The starting design was a 123-residue nanobody modelled against a Streptomycetaceae toxin of the RelE/ParE family, from a type II toxin-antitoxin system. All structures and changes in binding described here came from computation, not experiment.

Target sequence: MSDSWTWEYDPGRENVVGGLPPHVVAAVEHAASQLTELGRDAHEVGTGGRLRVVPVDAGAMVWFLPVETQRLIVIVRVVWAG

Starting nanobody: QVQLQESGGGLVQPGGSLRLSCAASGDTLSIYDVGWYRQAPGHQRELVAVKDRDGLEFYTESVKGRFTISRDNARKMVYLQMNSLKPEDTAVYYCNAFFVAPGSRYVERYEYWGQGTQVTVSS

Co-folded model of the target and the binder:
Amino acid sequence: MSDSWTWEYDPGRENVVGGLPPHVVAAVEHAASQLTELGRDAHEVGTGGRLRVVPVDAGAMVWFLPVETQRLIVIVRVVWAG
Amino acid sequence: QVQLQESGGGLVQPGGSLRLSCAASGDTLSIYDVGWYRQAPGHQRELVAVKDRDGLEFYTESVKGRFTISRDNARKMVYLQMNSLKPEDTAVYYCNAFFVAPGSRYVERYEYWGQGTQVTVSS
């Protein structure tokens, strides 16, 4: 079986997306799942250096960190521009 | 770490302009993503603009085309040029700096805020 990637919020869901409307959170989590499907290619998505920045549906920007050694996408910051 | 101090707020008529400044001291500003947030009485603090360390800009919809975030890393300054001001823009504006470093698990976050500067748009 090829790379099996997962994702998580860091430090936690409330810290990263707390207070955002449910549809925005859904868009972020959908994007996170899509990033796991890319595996190590996720570091090519969006802009930035090791910390990547990508726009997602619903008008949000998501900062994420691919951690290749753990096959993990870490969602570290979300801003929403309503 | 960085300390932030805003200035440039004040009273302005609708349609007017203001330029907010944010002076940073401490760490080199170039390693930070910078931003401006605002908070009106009775409202939650909301994003106005972000400019990451690579120059990507992101604005809340209500200010697009009217506000411009900029930075001068050599002078350690962050700016918000506000044009075509509306009464709805009345708020305390806060400068923000955000940085992510490797941590003991995944990352360590560093986020710093200024004390705020009042902008009042009123006839």

Numbering runs sequentially along each chain and follows no antibody scheme. The nanobody lay across the target's strands and adjoining loops. Its CDR2 covered target V53, M61, W63, V79 and A81, while D33 in CDR1 hydrogen-bonded to target W63. CDR3 reached from target L51 and R77 to the acidic pair E8 and D10. Each candidate was built on and compared with the best design so far, called the reference.

The first mutation, D54->V, replaced a CDR2 aspartate that grazed target G48 and G49. Predicted affinity held steady, and the reference was kept. The valine rested against target T47 and G48. Elsewhere, binder R105 gained a salt bridge to target E8 and binder N96 lost its hydrogen bond to target R77, changes that may have offset each other.

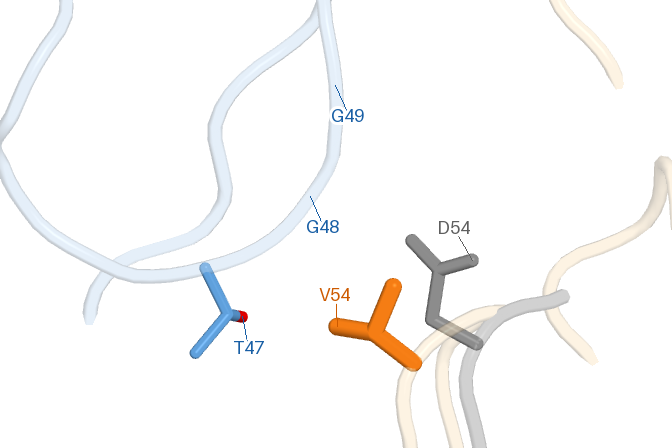
D54->V beside target T47, G48 and G49, with the old side chain gray, the new one orange and target residues blue. Only one of the repeated predictions is pictured each time, with dashes for its possible hydrogen bonds; only those that persist from model to model count as bonds in the text.

F58->D altered the CDR2 phenylalanine that lay against target M61, V79 and A81. Binding was predicted to be reduced. The candidate could not be placed reliably on the target, but burying a carboxylate against this nonpolar patch would plausibly be costly.

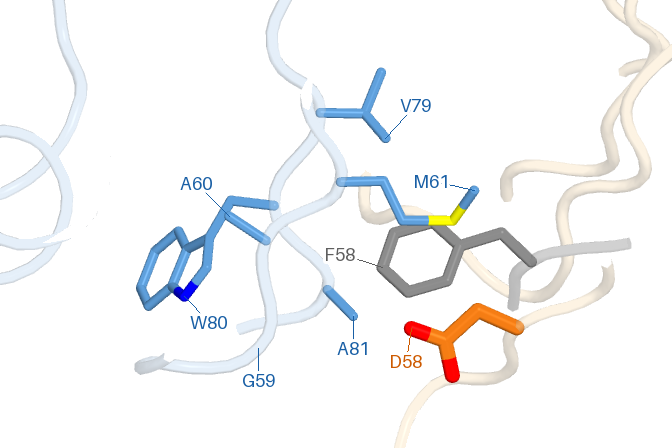
F58->D with target M61, V79 and A81.

F58->G removed the same ring from target M61, V79 and A81. The candidate ranked alongside the reference in predicted binding and was not adopted. Glycine only brushed target M61, but binder D52, R105 and V107 gained contacts with target T47, E8 and V76, respectively, perhaps compensating for the ring.

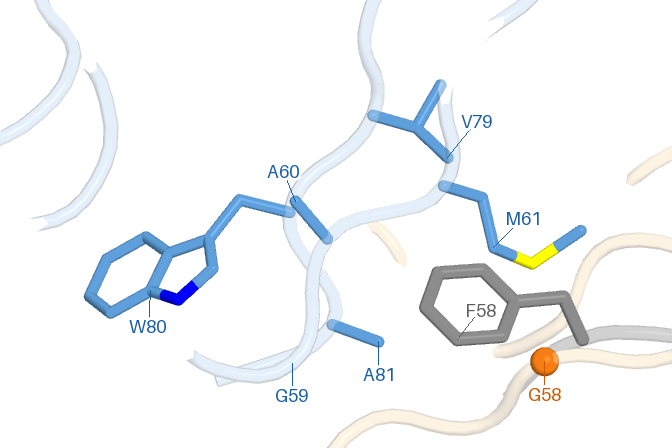
F58->G with target M61, V79 and A81.

F58->M offered target M61, V79 and A81 a flexible, nonpolar chain in place of the ring. Predicted affinity improved, and this candidate became the reference. Methionine kept those partners and added target G59 and A60, suggesting that it followed the surface better than a rigid ring. Binder D33 also packed against target W63, and binder D52 engaged target T47 and V53.

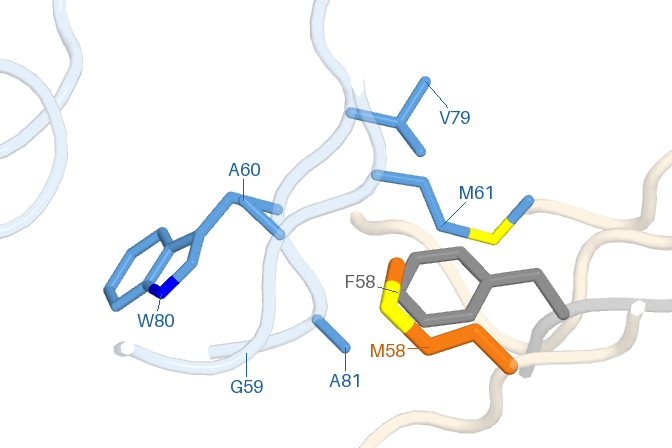
F58->M with target G59 to M61 and V79 to A81.

In CDR3, F98->L replaced a ring that rested on target W63 and R77. The prediction was a large decline from the reference. No dependable binding geometry emerged. Leucine is hydrophobic but lacks the flat aromatic face that can pair with tryptophan and arginine, which may have mattered here.

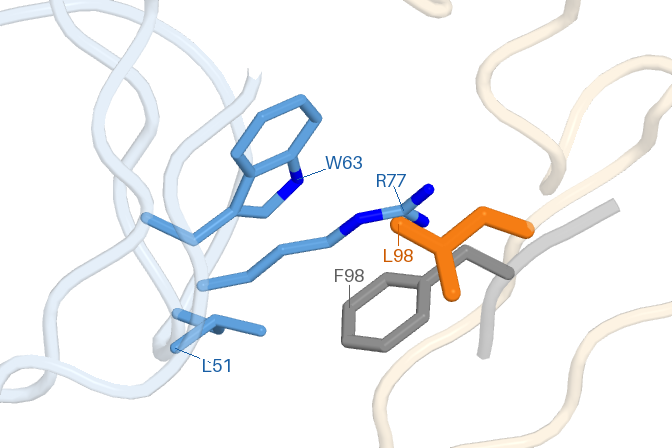
F98->L with target L51, W63 and R77.

Y59->R + F98->E + R109->E changed a tyrosine at the edge of target A81, the ring on target W63 and R77, and an arginine that bonded to target D10 and touched P11. Together these mutations were predicted to impair binding severely. The complex could not be modelled with confidence. Loss of the ring and repulsion between binder E109 and target D10 were both plausible causes, but could not be separated.

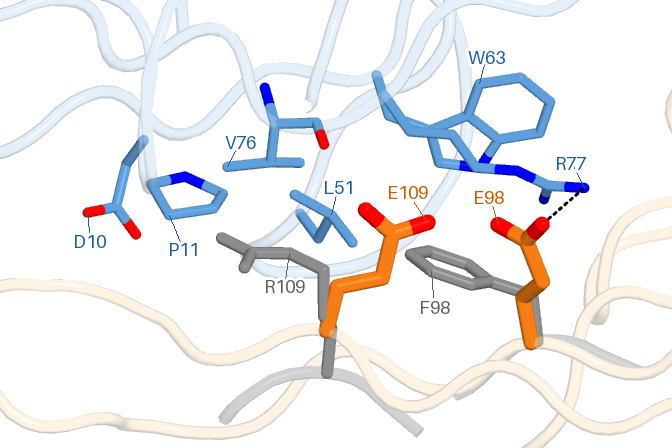
R109->E and F98->E with target D10, P11, W63 and R77.

F98->G stripped away the side chain that met target W63 and R77. Predicted affinity went down. Glycine made no lasting contact, and CDR2 lost contacts with target W63 and T47, although binder D33 gained a salt bridge to target R77. The ring again appeared valuable, yet glycine cost less than leucine, so lost volume alone could not explain both results.

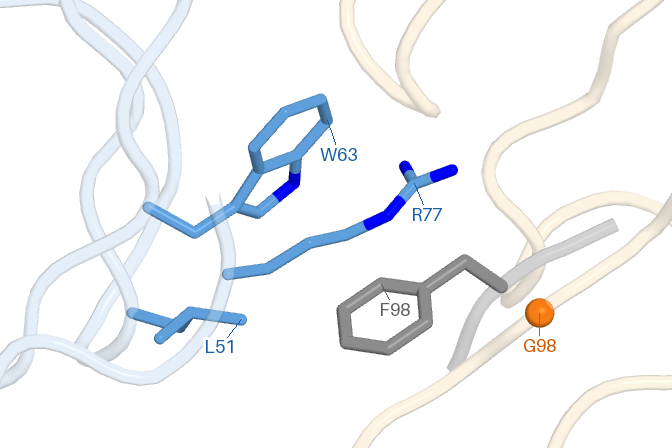
F98->G with target L51, W63 and R77.

M58->I replaced the methionine spanning target G59, A60, M61, V79 and A81. Modelled binding was reduced, so methionine stayed. Isoleucine retained most of the patch but missed target V79, and binder V50 and N96 lost contacts with target M61 and R77, respectively. A shorter, branched chain probably fitted less well.

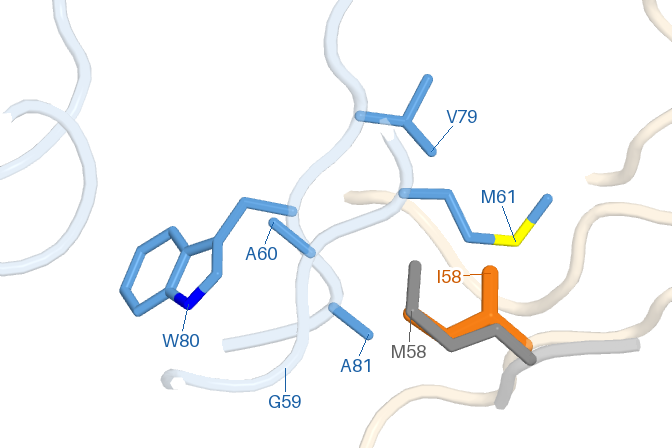
M58->I with target G59 to M61 and V79 to A81.

D33->M + D52->Q + R109->Y exchanged residues that hydrogen-bonded to target W63, T47 and the D10 backbone, respectively. The candidate ranked far below the reference in predicted binding. All the new side chains found packing partners: methionine on target W63, R77 and V79, glutamine on V53 and W63, and tyrosine on D10 and V76. However, those hydrogen bonds and the salt bridge to target D10 disappeared, along with some CDR2 contacts, and the new packing apparently did not repay the losses.

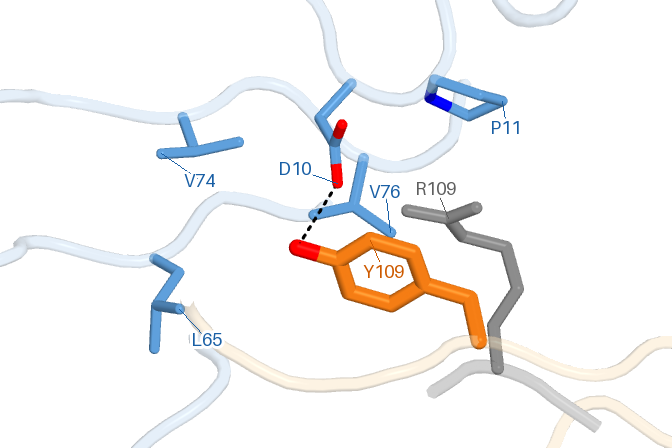
R109->Y with target D10, P11 and V76.

V100->E + S104->N + R109->L changed a CDR3 valine on target L51, a serine with no persistent partner, and the arginine paired with target D10. Predicted affinity improved, and all three were carried forward. Glutamate still lay against target L51, asparagine remained free, and leucine settled on target V76 and R77. Binder V50 and M58 added contacts with target V79 and W80, respectively, while a few others lapsed. Better nonpolar packing may have outweighed the lost salt bridge, but no single mutation could be credited.

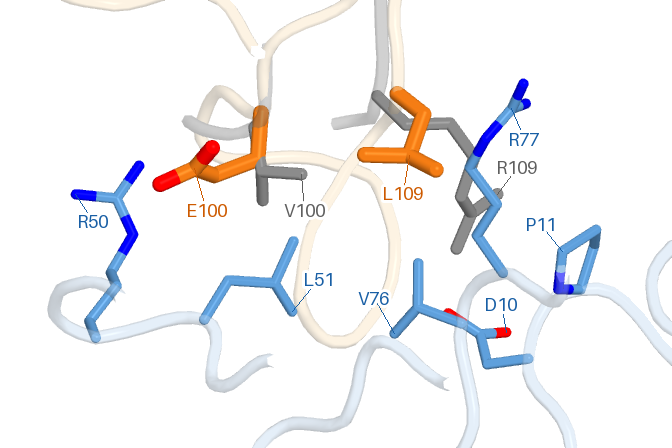
R109->L and V100->E with target D10, L51, V76 and R77.

D52->M + L56->P + E100->T altered the aspartate bonded to target T47, a leucine on target V53 and M61, and the glutamate on target L51. The computed result was a steep decline from the reference. With no reliable arrangement of the complex, the cause remained uncertain, although proline could have distorted the CDR2 backbone.

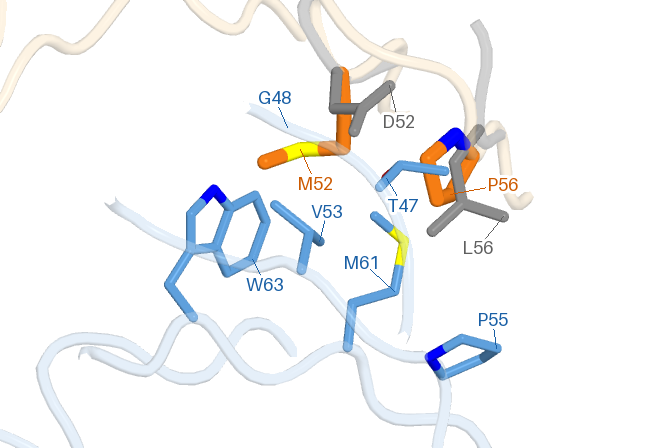
D52->M and L56->P, laid onto the earlier design's pose, with target T47, V53 and M61.

D52->L + F98->I + R105->E changed the aspartate bonded to target T47, the ring on target W63 and R77, and the arginine paired with target E8. These mutations were predicted to weaken binding greatly. The candidate had no trustworthy placement. Losing the ring had been harmful by itself, and a glutamate near target E8 may have added repulsion.

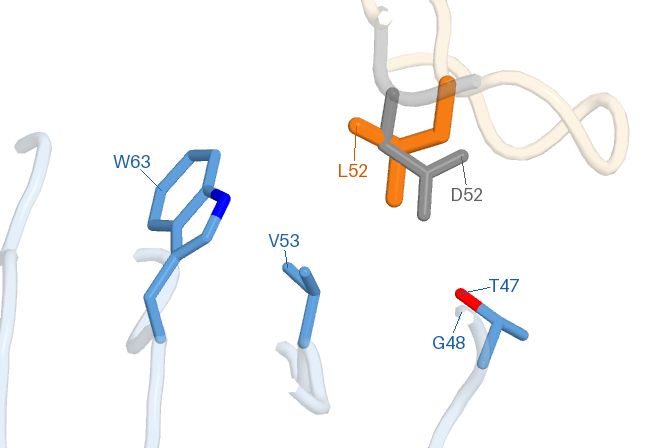
D52->L with target T47, V53 and W63.

F99->R replaced a CDR3 phenylalanine that had no consistent contact with the target. Predicted affinity went up, and the candidate became the reference. Arginine found no stable partner on the target either, and binder V50 lost its contact with target V79. The contacts did not explain the gain.

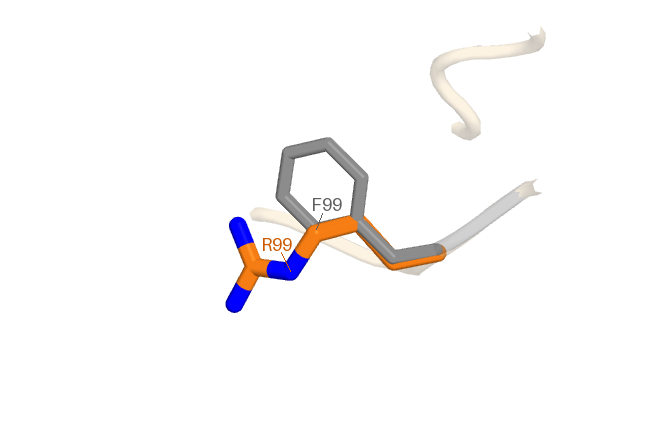
F99->R, with no target residue close enough to be drawn.

D52->H + Y110->D + E111->D involved the aspartate bonded to target T47, a tyrosine without a regular partner, and a glutamate salt-bridged to target R77. Predicted binding was essentially unchanged, and the reference stood. Histidine lay against target T47 and V53, binder D110 stayed free, and binder D111 preserved the salt bridge, suggesting that a shorter acid could serve. Other contacts shifted in both directions.

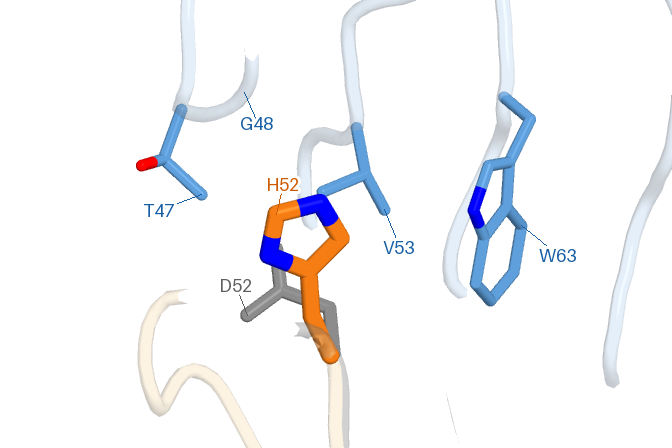
D52->H, from the combined candidate, with target T47, V53 and W63.

D52->H was then made alone, again replacing the aspartate bonded to target T47. The candidate ranked level with the reference in predicted binding and was not retained. Histidine packed against target T47 and V53, while binder D54 took up a hydrogen bond to that threonine, possibly making good the loss.

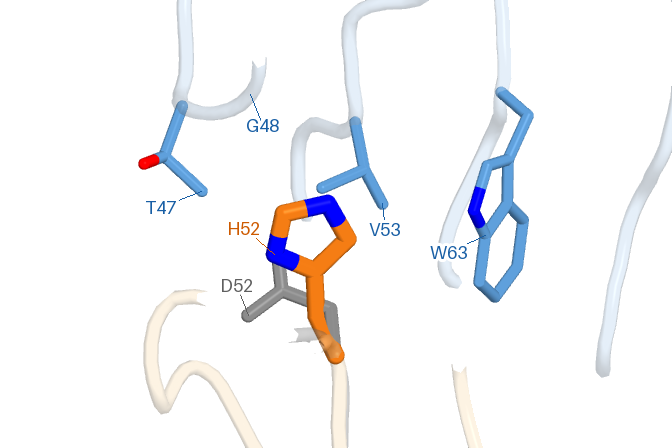
D52->H alone, with target T47, V53 and W63.

D54->S shortened a residue that touched target T47 and hydrogen-bonded to the backbone of target G48. Predicted affinity was about the same, and aspartate stayed. Serine kept the backbone bond. Since valine had also been tolerated, this position seemed not to need a charge.

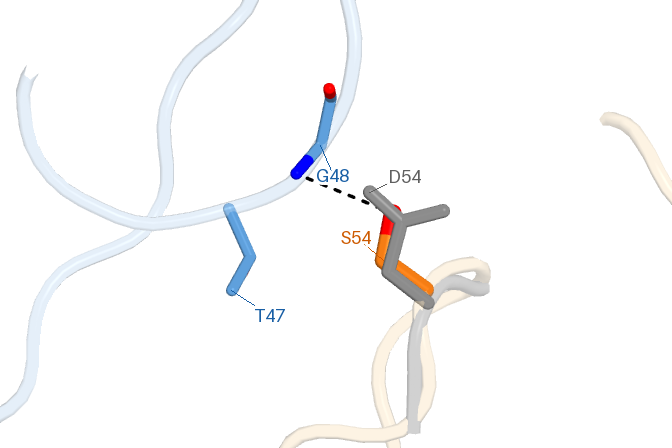
D54->S with target T47 and G48.

E111->N neutralized the CDR3 residue salt-bridged to target R77. The prediction was a decline from the reference. Asparagine only skimmed the arginine. Because aspartate had kept the bridge in a candidate that held level, the missing negative charge was the likely cause.

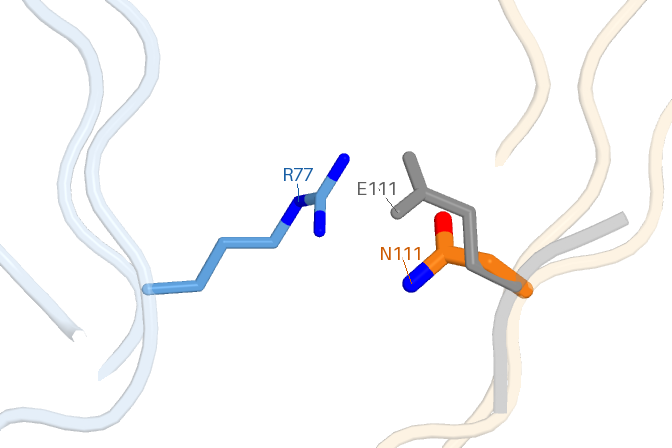
E111->N with target R77.

The best design overall carried F58->M + F99->R + V100->E + S104->N + R109->L. It ranked far above the start in predicted binding, and its interface was modelled with confidence.

Final nanobody: QVQLQESGGGLVQPGGSLRLSCAASGDTLSIYDVGWYRQAPGHQRELVAVKDRDGLEMYTESVKGRFTISRDNARKMVYLQMNSLKPEDTAVYYCNAFREAPGNRYVELYEYWGQGTQVTVSS

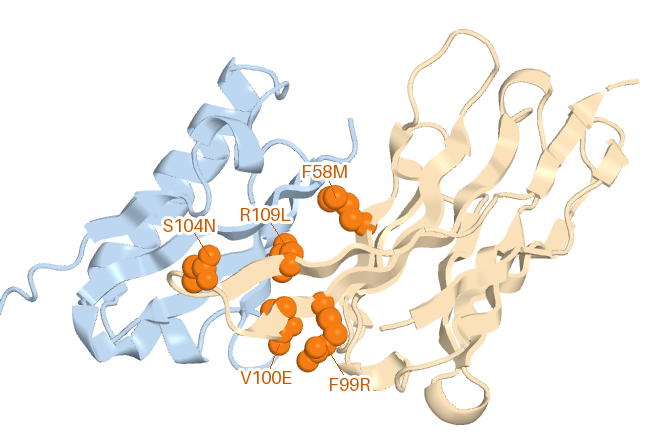
The whole final complex, with the target pale blue, the binder pale orange and side chains that differ from the start as orange spheres.

Taken together, the predictions favored nonpolar coverage of the target's strands, supported by well-placed polar groups. The clearest preferences were a flexible methionine at binder position 58 for the patch around target M61 and V79, phenylalanine at 98 against target W63 and R77, and an acid at 111 facing target R77. Arginine at 99 helped for reasons the contacts did not reveal. Combined mutations gave weaker support to binder L109 on target V76 and R77, and to keeping binder D33, L56 and R105 opposite target W63, V53 and E8, respectively. Binder position 54 was permissive, and 52 accepted histidine. The predictions disfavored aspartate or isoleucine in place of methionine at 58, removal of the ring at 98, loss of the charge at 111, and trading several hydrogen bonds for packing at once.